The target was the 16S rRNA (Guanine966-N2)-methyltransferase from Halobacteroidaceae.

Target sequence: MRIIAGKDKGRRLNRRDGQDVRPTSDRTKEALFNILGSEIVGVRFLDLFAGFGGIGLEALSRGAYETVFVDKSEENIKIVEENIEMLGYEDKSKVVTADVLESLGLLRGNFDLIFMDPPYKQEHLYQATLKEIEKYKLLHPTGIIIMEHHSEAELDLASEYDIIKERDYGNAALTLVKRSE

Starting nanobody, numbered sequentially along its chain: QVQLVESGGGSVQAGGSLRLSCAASGRTFDILAYAWFRQAPGKERENVAVIFVPGGRTYYAESVKGRFTISRDNAKNTVYLQMNSLKPEDTAVYYCAALSRGSGNPRPKRRTLYWGQGTQVTVSS

This is the structural model for those sequences.
Amino acid sequence: MRIIAGKDKGRRLNRRDGQDVRPTSDRTKEALFNILGSEIVGVRFLDLFAGFGGIGLEALSRGAYETVFVDKSEENIKIVEENIEMLGYEDKSKVVTADVLESLGLLRGNFDLIFMDPPYKQEHLYQATLKEIEKYKLLHPTGIIIMEHHSEAELDLASEYDIIKERDYGNAALTLVKRSE
Amino acid sequence: QVQLVESGGGSVQAGGSLRLSCAASGRTFDILAYAWFRQAPGKERENVAVIFVPGGRTYYAESVKGRFTISRDNAKNTVYLQMNSLKPEDTAVYYCAALSRGSGNPRPKRRTLYWGQGTQVTVSS
């Protein structure tokens, strides 16, 4: 796993051994940030179910103002912290060790971009997380939520959100939504 | 690094009131927000109220808005949940939670969600 573009292009990220079962991860990451383009510059980014932080760190490399990483796994969070330190993003990063659904109400401010990649087998987490984001008004009115999911998943999106883009990349897919008017 | 102890639970008739307390100790200076959660038997834990330490802004779940009030006493490092007009569906174990910065350096500074042990509230009709 490496940073694809931006200030840290080509830098290799730390990860746990045996966590390489998602071979389309770099493809999906490149596709996402190609879709976002320059809109990443200066944004406050929320990386939910962060794993070892690949998406949130790519956002920082491409010019995000700040990334907040949330993951319940202490082991994952230690890797996120190592990667932040390696790339020198300590001043642009906040790291939360907590269950996503239990922590969203305690985050301060709102976000321009929110990314979520819950475990594919727990499809209920997509709708549950969307409900929590709306409940606590975490998304800026012009913000975008990005969901990475299994390409065969059928997501139940609340009426508060409109799909603005869908893309399939083999076993993985991206769905981008914004708040309905 | 943060310890939370709830008190004030008990049994009450529908329409009654209870006040829960949550005493915080340890690195309380680093606390960014307090929350009350509740968990009814067989259900997932849900957030019912939040108070942010800077500025004192609050949030309430729709099911308790207008009936519950979260407040904080800075001097005592204590958070309260005043629960009025209680209903049988408010029956649950109530948990205090706090999101706190980790101590010191290095950056980034980890935030950790700390939990109390819970206090039972039972509302009979």

Every structure and outcome here was computed by a prediction model, and none was confirmed by experiment.

## Step 1: CDR1 and CDR2

The binder first received Ala33→Tyr, Val50→Ile and Pro54→Ser, and it ranked far worse than the start. Ala33 had rested against target Leu106, Val50 had grazed target Gly105, and Pro54 had made a backbone hydrogen bond to target Arg108. The variant could not be placed reliably. Larger side chains may have crowded this patch, but no single substitution could be blamed.

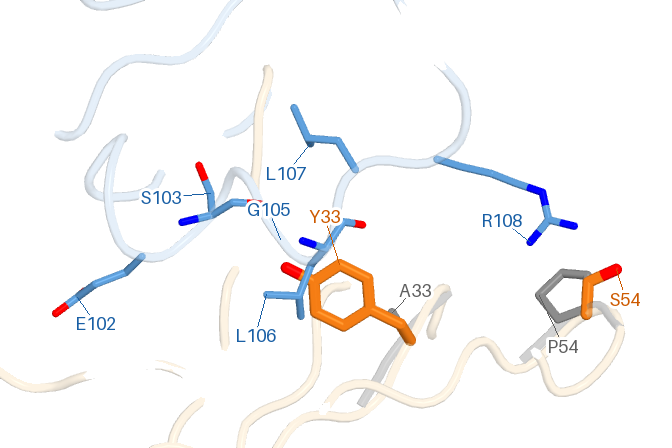
Ala33→Tyr and Pro54→Ser overlaid on the earlier pose near target Leu106 and Arg108, with old side chains gray, new ones orange and target residues blue. Each close-up shows one of several predicted models, with close polar atoms joined by dashes; the description keeps to bonds found in a majority of the models.

## Step 2: Position 110

Arg110→Leu, in the binder's CDR3, was predicted to bind worse. The arginine had formed salt bridges with Glu74 and Glu81 on a target helix and leaned on Ile77 between them. Leucine touched only target Val95, which suggested that this acidic patch favored a long, positive side chain.

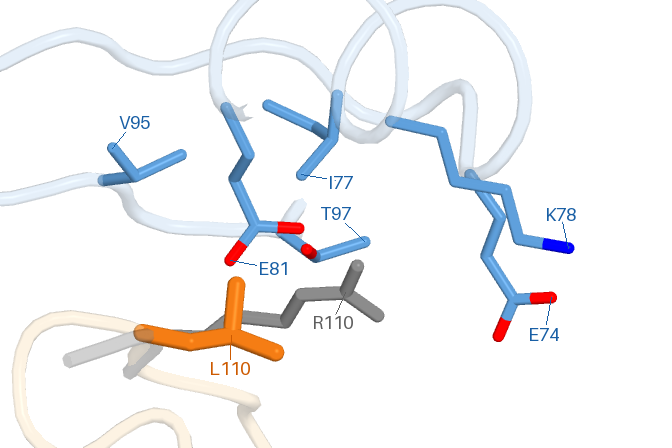
Arg110→Leu beside target Glu74, Ile77, Glu81 and Val95.

## Step 3: Position 108

Nearby in CDR3, Pro108→Ile ranked better and became the running best. Proline had touched target Ile84 and Val95. Isoleucine kept those contacts and also reached target Glu81, Glu85 and Glu90, probably filling the space between helix and strand more fully. Elsewhere, some packing was lost, while hydrogen bonds appeared from binder Asn105 to target Glu85 and between the backbones of binder Leu113 and target Thr97.

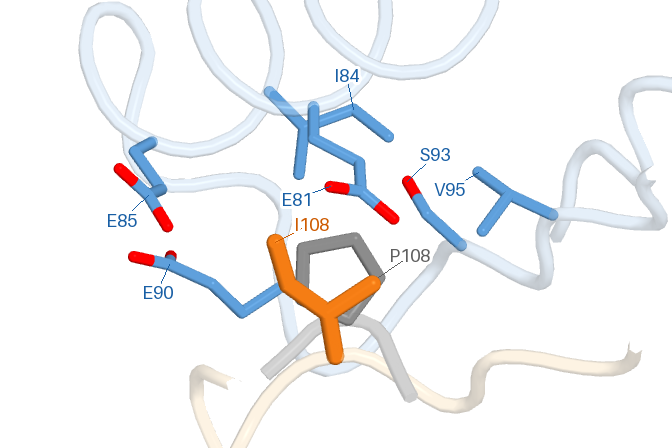
Pro108→Ile among target Glu81, Ile84, Glu85, Glu90 and Val95.

## Step 4: Positions 54, 108 and 113

Together, Pro54→Asp, Ile108→Leu and Leu113→Tyr were predicted to destabilize the complex severely. Binder Pro54 had only brushed target Arg108, whereas binder Ile108 was well packed and Leu113 lay against target Ala98, Glu102 and Leu106. Reshaping those fitted positions was a plausible cause, though no dependable structure emerged to show it.

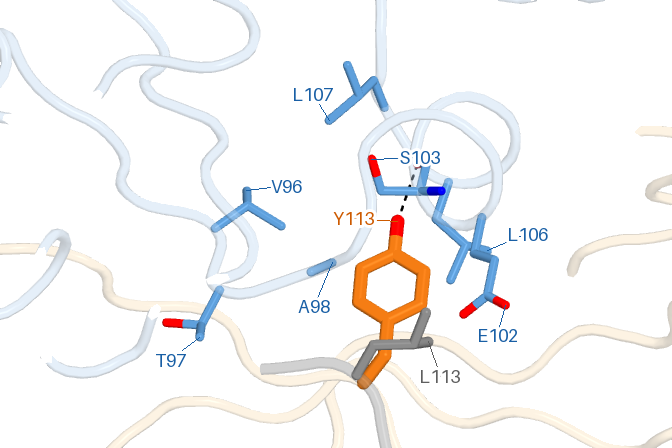
Leu113→Tyr with target Thr97, Ala98, Glu102 and Leu106.

## Step 5: Position 52

In CDR2, Phe52→Tyr was inferior by the score. The ring still lay against target Leu106 and Arg108, and it gained a hydrogen bond to the backbone of target Gly105. The contacts did not explain the decline, although burying a hydroxyl can cost more than its hydrogen bond returns.

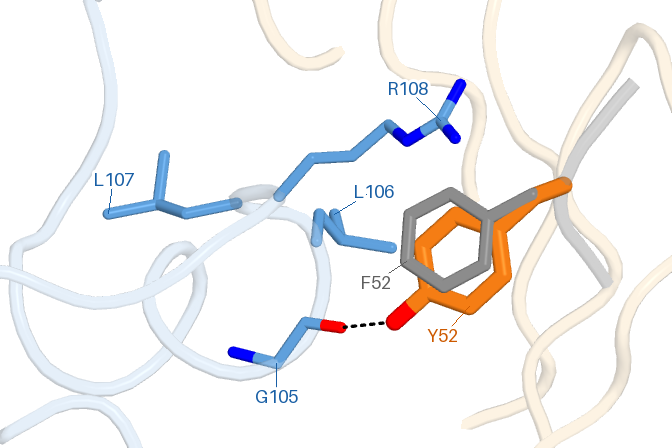
Phe52→Tyr next to target Gly105, Leu106 and Arg108.

## Step 6: Position 54

Pro54→Tyr was predicted to be tolerated, ranking about level with the running best, and was not kept. A glancing contact with target Arg108 became a backbone hydrogen bond. Room for such a different side chain suggested that this binder position was only loosely constrained.

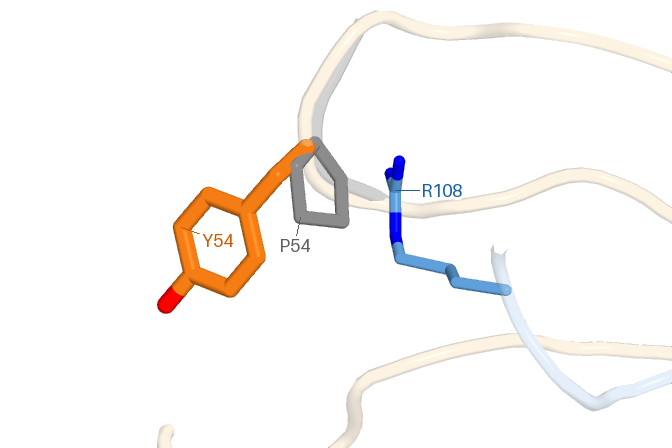
Pro54→Tyr near target Arg108.

## Step 7: Positions 34, 107 and 108

The binder carrying Tyr34→Asp, Arg107→Tyr and Ile108→Trp ranked worse. Position 34 lost its faint touch on target Leu106. Tyr107 stayed against target Glu90 but lacked the arginine's salt bridges to target Glu90 and Asp91, and Trp108 made no lasting contact. Tryptophan may have been too large for the isoleucine's niche, but its effect was not isolated.

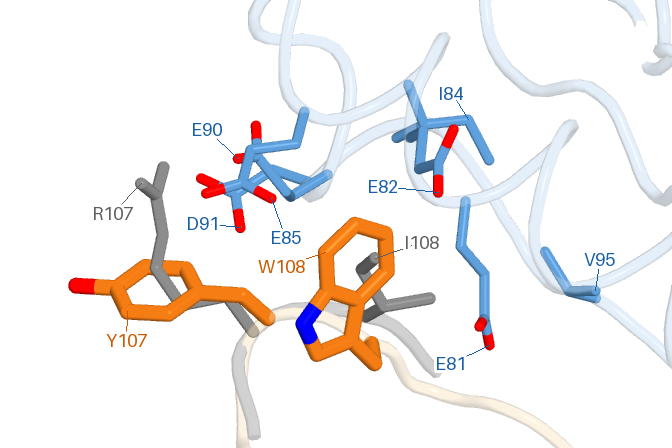
Ile108→Trp and Arg107→Tyr with target Ile84, Glu90, Asp91 and Val95.

## Step 8: Position 113

Leu113→Pro was predicted to be highly damaging. Leucine had contacted target Ala98, Glu102 and Leu106 and bonded to the backbone of target Thr97. Proline retained only Ala98, and binder Asn47 also lost its hydrogen bond to target Tyr136. With its short reach, rigid ring and missing amide hydrogen, proline probably disturbed both the packing and the backbone's fit.

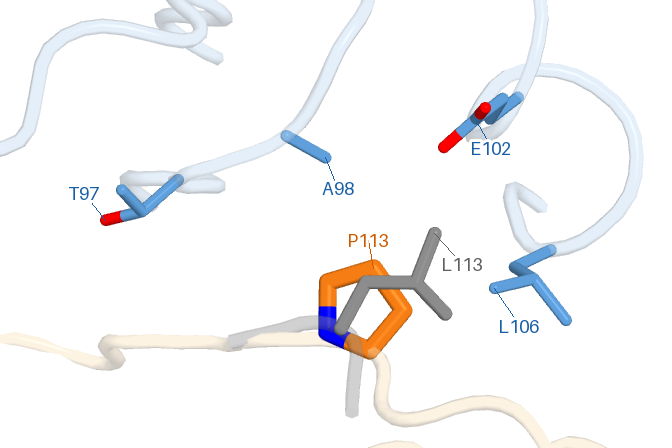
Leu113→Pro beside target Thr97, Ala98, Glu102 and Leu106.

## Step 9: Position 99

With Leu99→Lys, the nanobody was predicted to bind far worse. Binder Leu99 had sat against target Leu106, and the variant found no trustworthy placement. The likely difficulty was bringing a charge into a hydrophobic contact, where it would have to shed water with little in return.

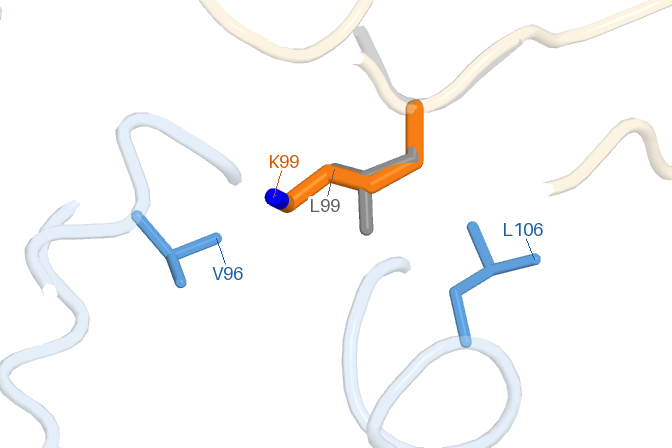
Leu99→Lys superimposed on the earlier pose, near target Val96 and Leu106.

## Step 10: Position 109

Lys109→Tyr ranked worse than the running best. Either binder residue lay against target Lys94 and paired its backbone with target Val95, so the local contacts offered no explanation. Binder Arg107 lost its salt bridge to target Asp91, but that had also happened in step 6 without a penalty.

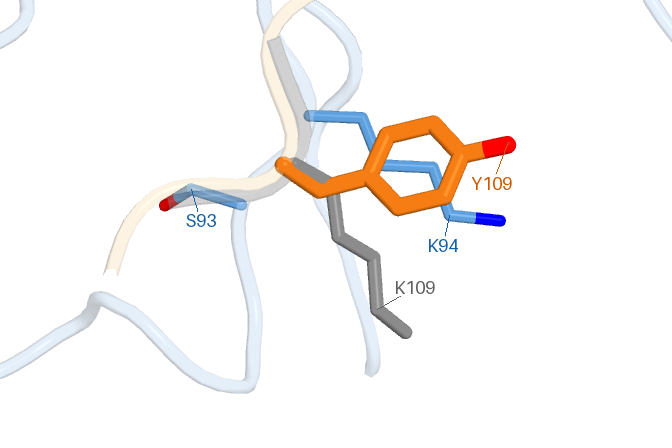
Lys109→Tyr alongside target Ser93 and Lys94.

## Step 11: Position 111

Arg111→Tyr was predicted to stabilize the complex and was carried forward with Ile108. The arginine had held its positive charge close to target Lys94. Tyrosine kept the packing on that lysine and the backbone hydrogen bonds to target Val95 and Thr97, so relief of repulsion probably contributed. Binder Ala33, Ala35 and Phe37 also settled against target Leu106, while binder Leu113 gave up its backbone bond to target Thr97.

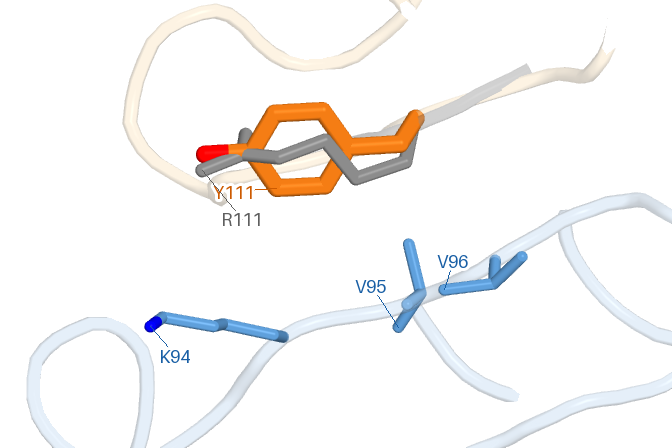
Arg111→Tyr against target Lys94, Val95 and Val96.

## Step 12: Position 103

The binder substitution Ser103→Gly left the ranking essentially unchanged and was not adopted here. Neither residue made a persistent contact with the target, which fitted the neutral result despite small shifts elsewhere in CDR3.

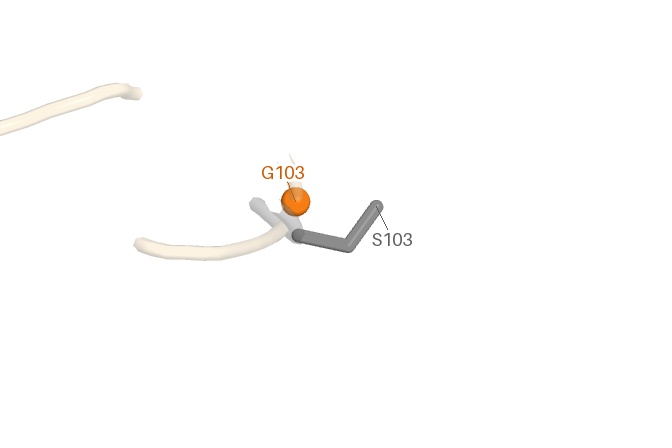
Ser103→Gly, with no target residue near enough to draw.

## Step 13: Positions 99, 111 and 113

Combining Leu99→Phe, Tyr111→Trp and Leu113→Val gave a design far inferior by the score. Phe99 and Trp111 preserved their predecessors' contacts, but the shorter Val113 no longer reached target Glu102 and only skimmed the surface. Binder Ala33, Ala35 and Phe52 all came away from target Leu106. Extra bulk at 99 or lost reach at 113 could have loosened that cluster.

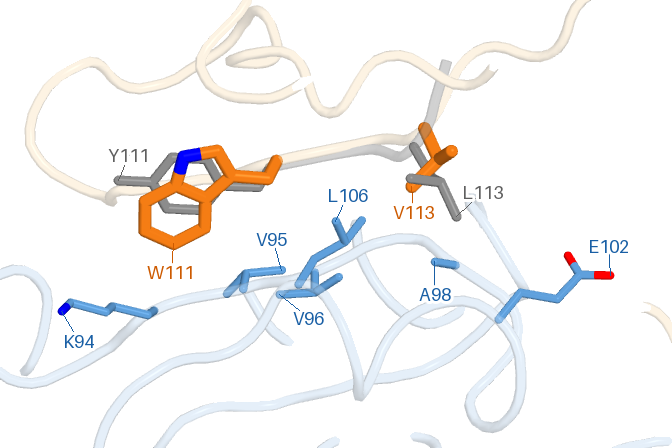
Tyr111→Trp and Leu113→Val with target Lys94, Ala98, Glu102 and Leu106.

## Step 14: Positions 54, 108 and 110

Next came Pro54→His, Ile108→Gly and Arg110→Leu, which together ranked far worse. No reliable binding arrangement was found. Binder Pro54 had made little contact, but glycine removed the side chain that met target Ile84 and Val95, and leucine removed the charge facing target Glu74 and Glu81. The latter had already hurt alone in step 2, and the losses may have compounded.

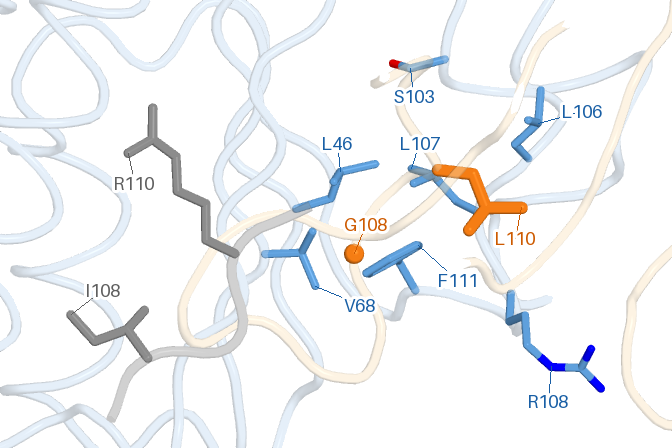
Arg110→Leu and Ile108→Gly in the variant overlaid on the earlier pose, with target Leu46, Val68, Leu106 and Phe111 among the residues drawn.

## Step 15: Positions 31, 55 and 103

Ile31→Thr, Gly55→Asp and Ser103→Gly were jointly predicted to be advantageous, and all entered the running best. Binder positions 31 and 103 had no stable target contact before or after, while Asp55 just reached target Arg108. Attraction between those opposite charges was plausible, and Gly103 alone had been neutral, but such sparse contacts left the source of the gain unresolved.

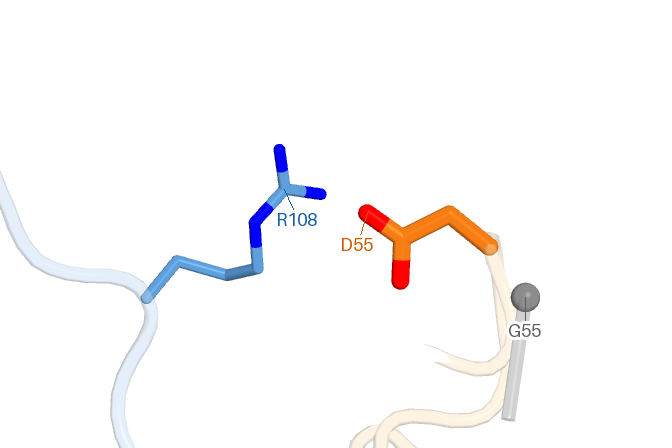
Gly55→Asp near target Arg108.

## Step 16: Position 99 again

Leu99→Asp was predicted to bind worse. Aspartate still touched target Leu106, but binder Val50 no longer did. Since lysine had also fared poorly here, the position seemed to prefer a nonpolar side chain over a charge of either sign.

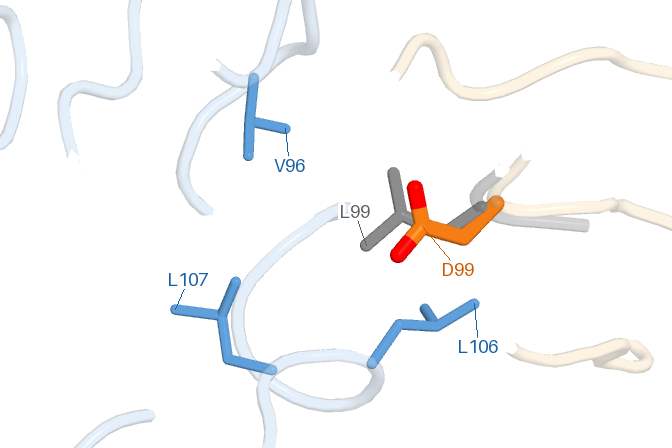
Leu99→Asp beside target Val96, Leu106 and Leu107.

## Step 17: Positions 107, 111 and 113

Arg107→Lys, Tyr111→Trp and Leu113→Met ranked about even with the running best, which stayed in place. Binder Lys107 lacked the salt bridge to target Glu90, and Trp111 kept the tyrosine's contacts. Met113 traded target Glu102 for Leu106 and restored the backbone bond to target Thr97. Gains and losses may have cancelled.

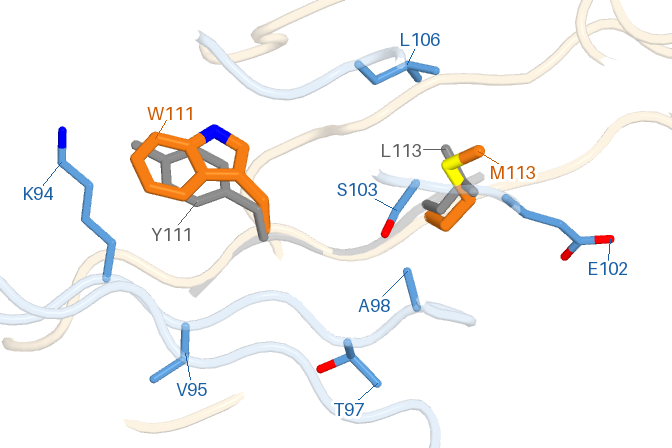
Leu113→Met and Tyr111→Trp with target Lys94, Thr97, Ala98 and Leu106.

## What the predictions favored

The best design overall came from step 15 and carried Ile31→Thr, Gly55→Asp, Ser103→Gly, Pro108→Ile and Arg111→Tyr. It ranked far better than the start, with a confidently predicted interface.

Final sequence: QVQLVESGGGSVQAGGSLRLSCAASGRTFDTLAYAWFRQAPGKERENVAVIFVPDGRTYYAESVKGRFTISRDNAKNTVYLQMNSLKPEDTAVYYCAALSRGGGNPRIKRYTLYWGQGTQVTVSS

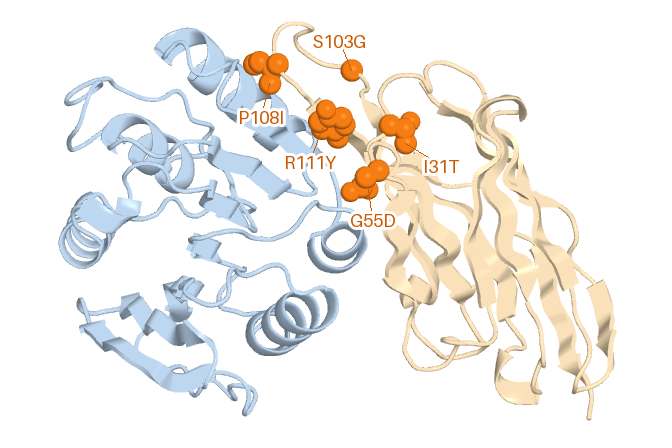
The whole final complex, with the target pale blue, the binder pale orange and side chains that differ from the start as orange spheres.

The predictions favored a CDR3 whose backbone, at positions 109 and 111, paired with the target strand at Val95 and Thr97. Along that loop they preferred isoleucine at 108 against target Ile84 and Val95, arginine at 110 facing target Glu74 and Glu81, and an uncharged aromatic at 111 beside target Lys94. Lysine outranked tyrosine at 109, and leucine or possibly methionine suited 113.

They also favored a nonpolar cradle for target Leu106, built from binder Ala33, Ala35, Phe37, Val50, Phe52 and Leu99. Around it, binder Arg45 and Trp115 met target Glu102, and binder Asn47 and Tyr59 met target Tyr136, although these positions were never varied.

The changes to avoid, by prediction, were a charge at binder position 99, proline at 113, an added hydroxyl at 52 and loss of the arginine at 110. Replacing Ile108 also looked risky, though that was only tried alongside other substitutions.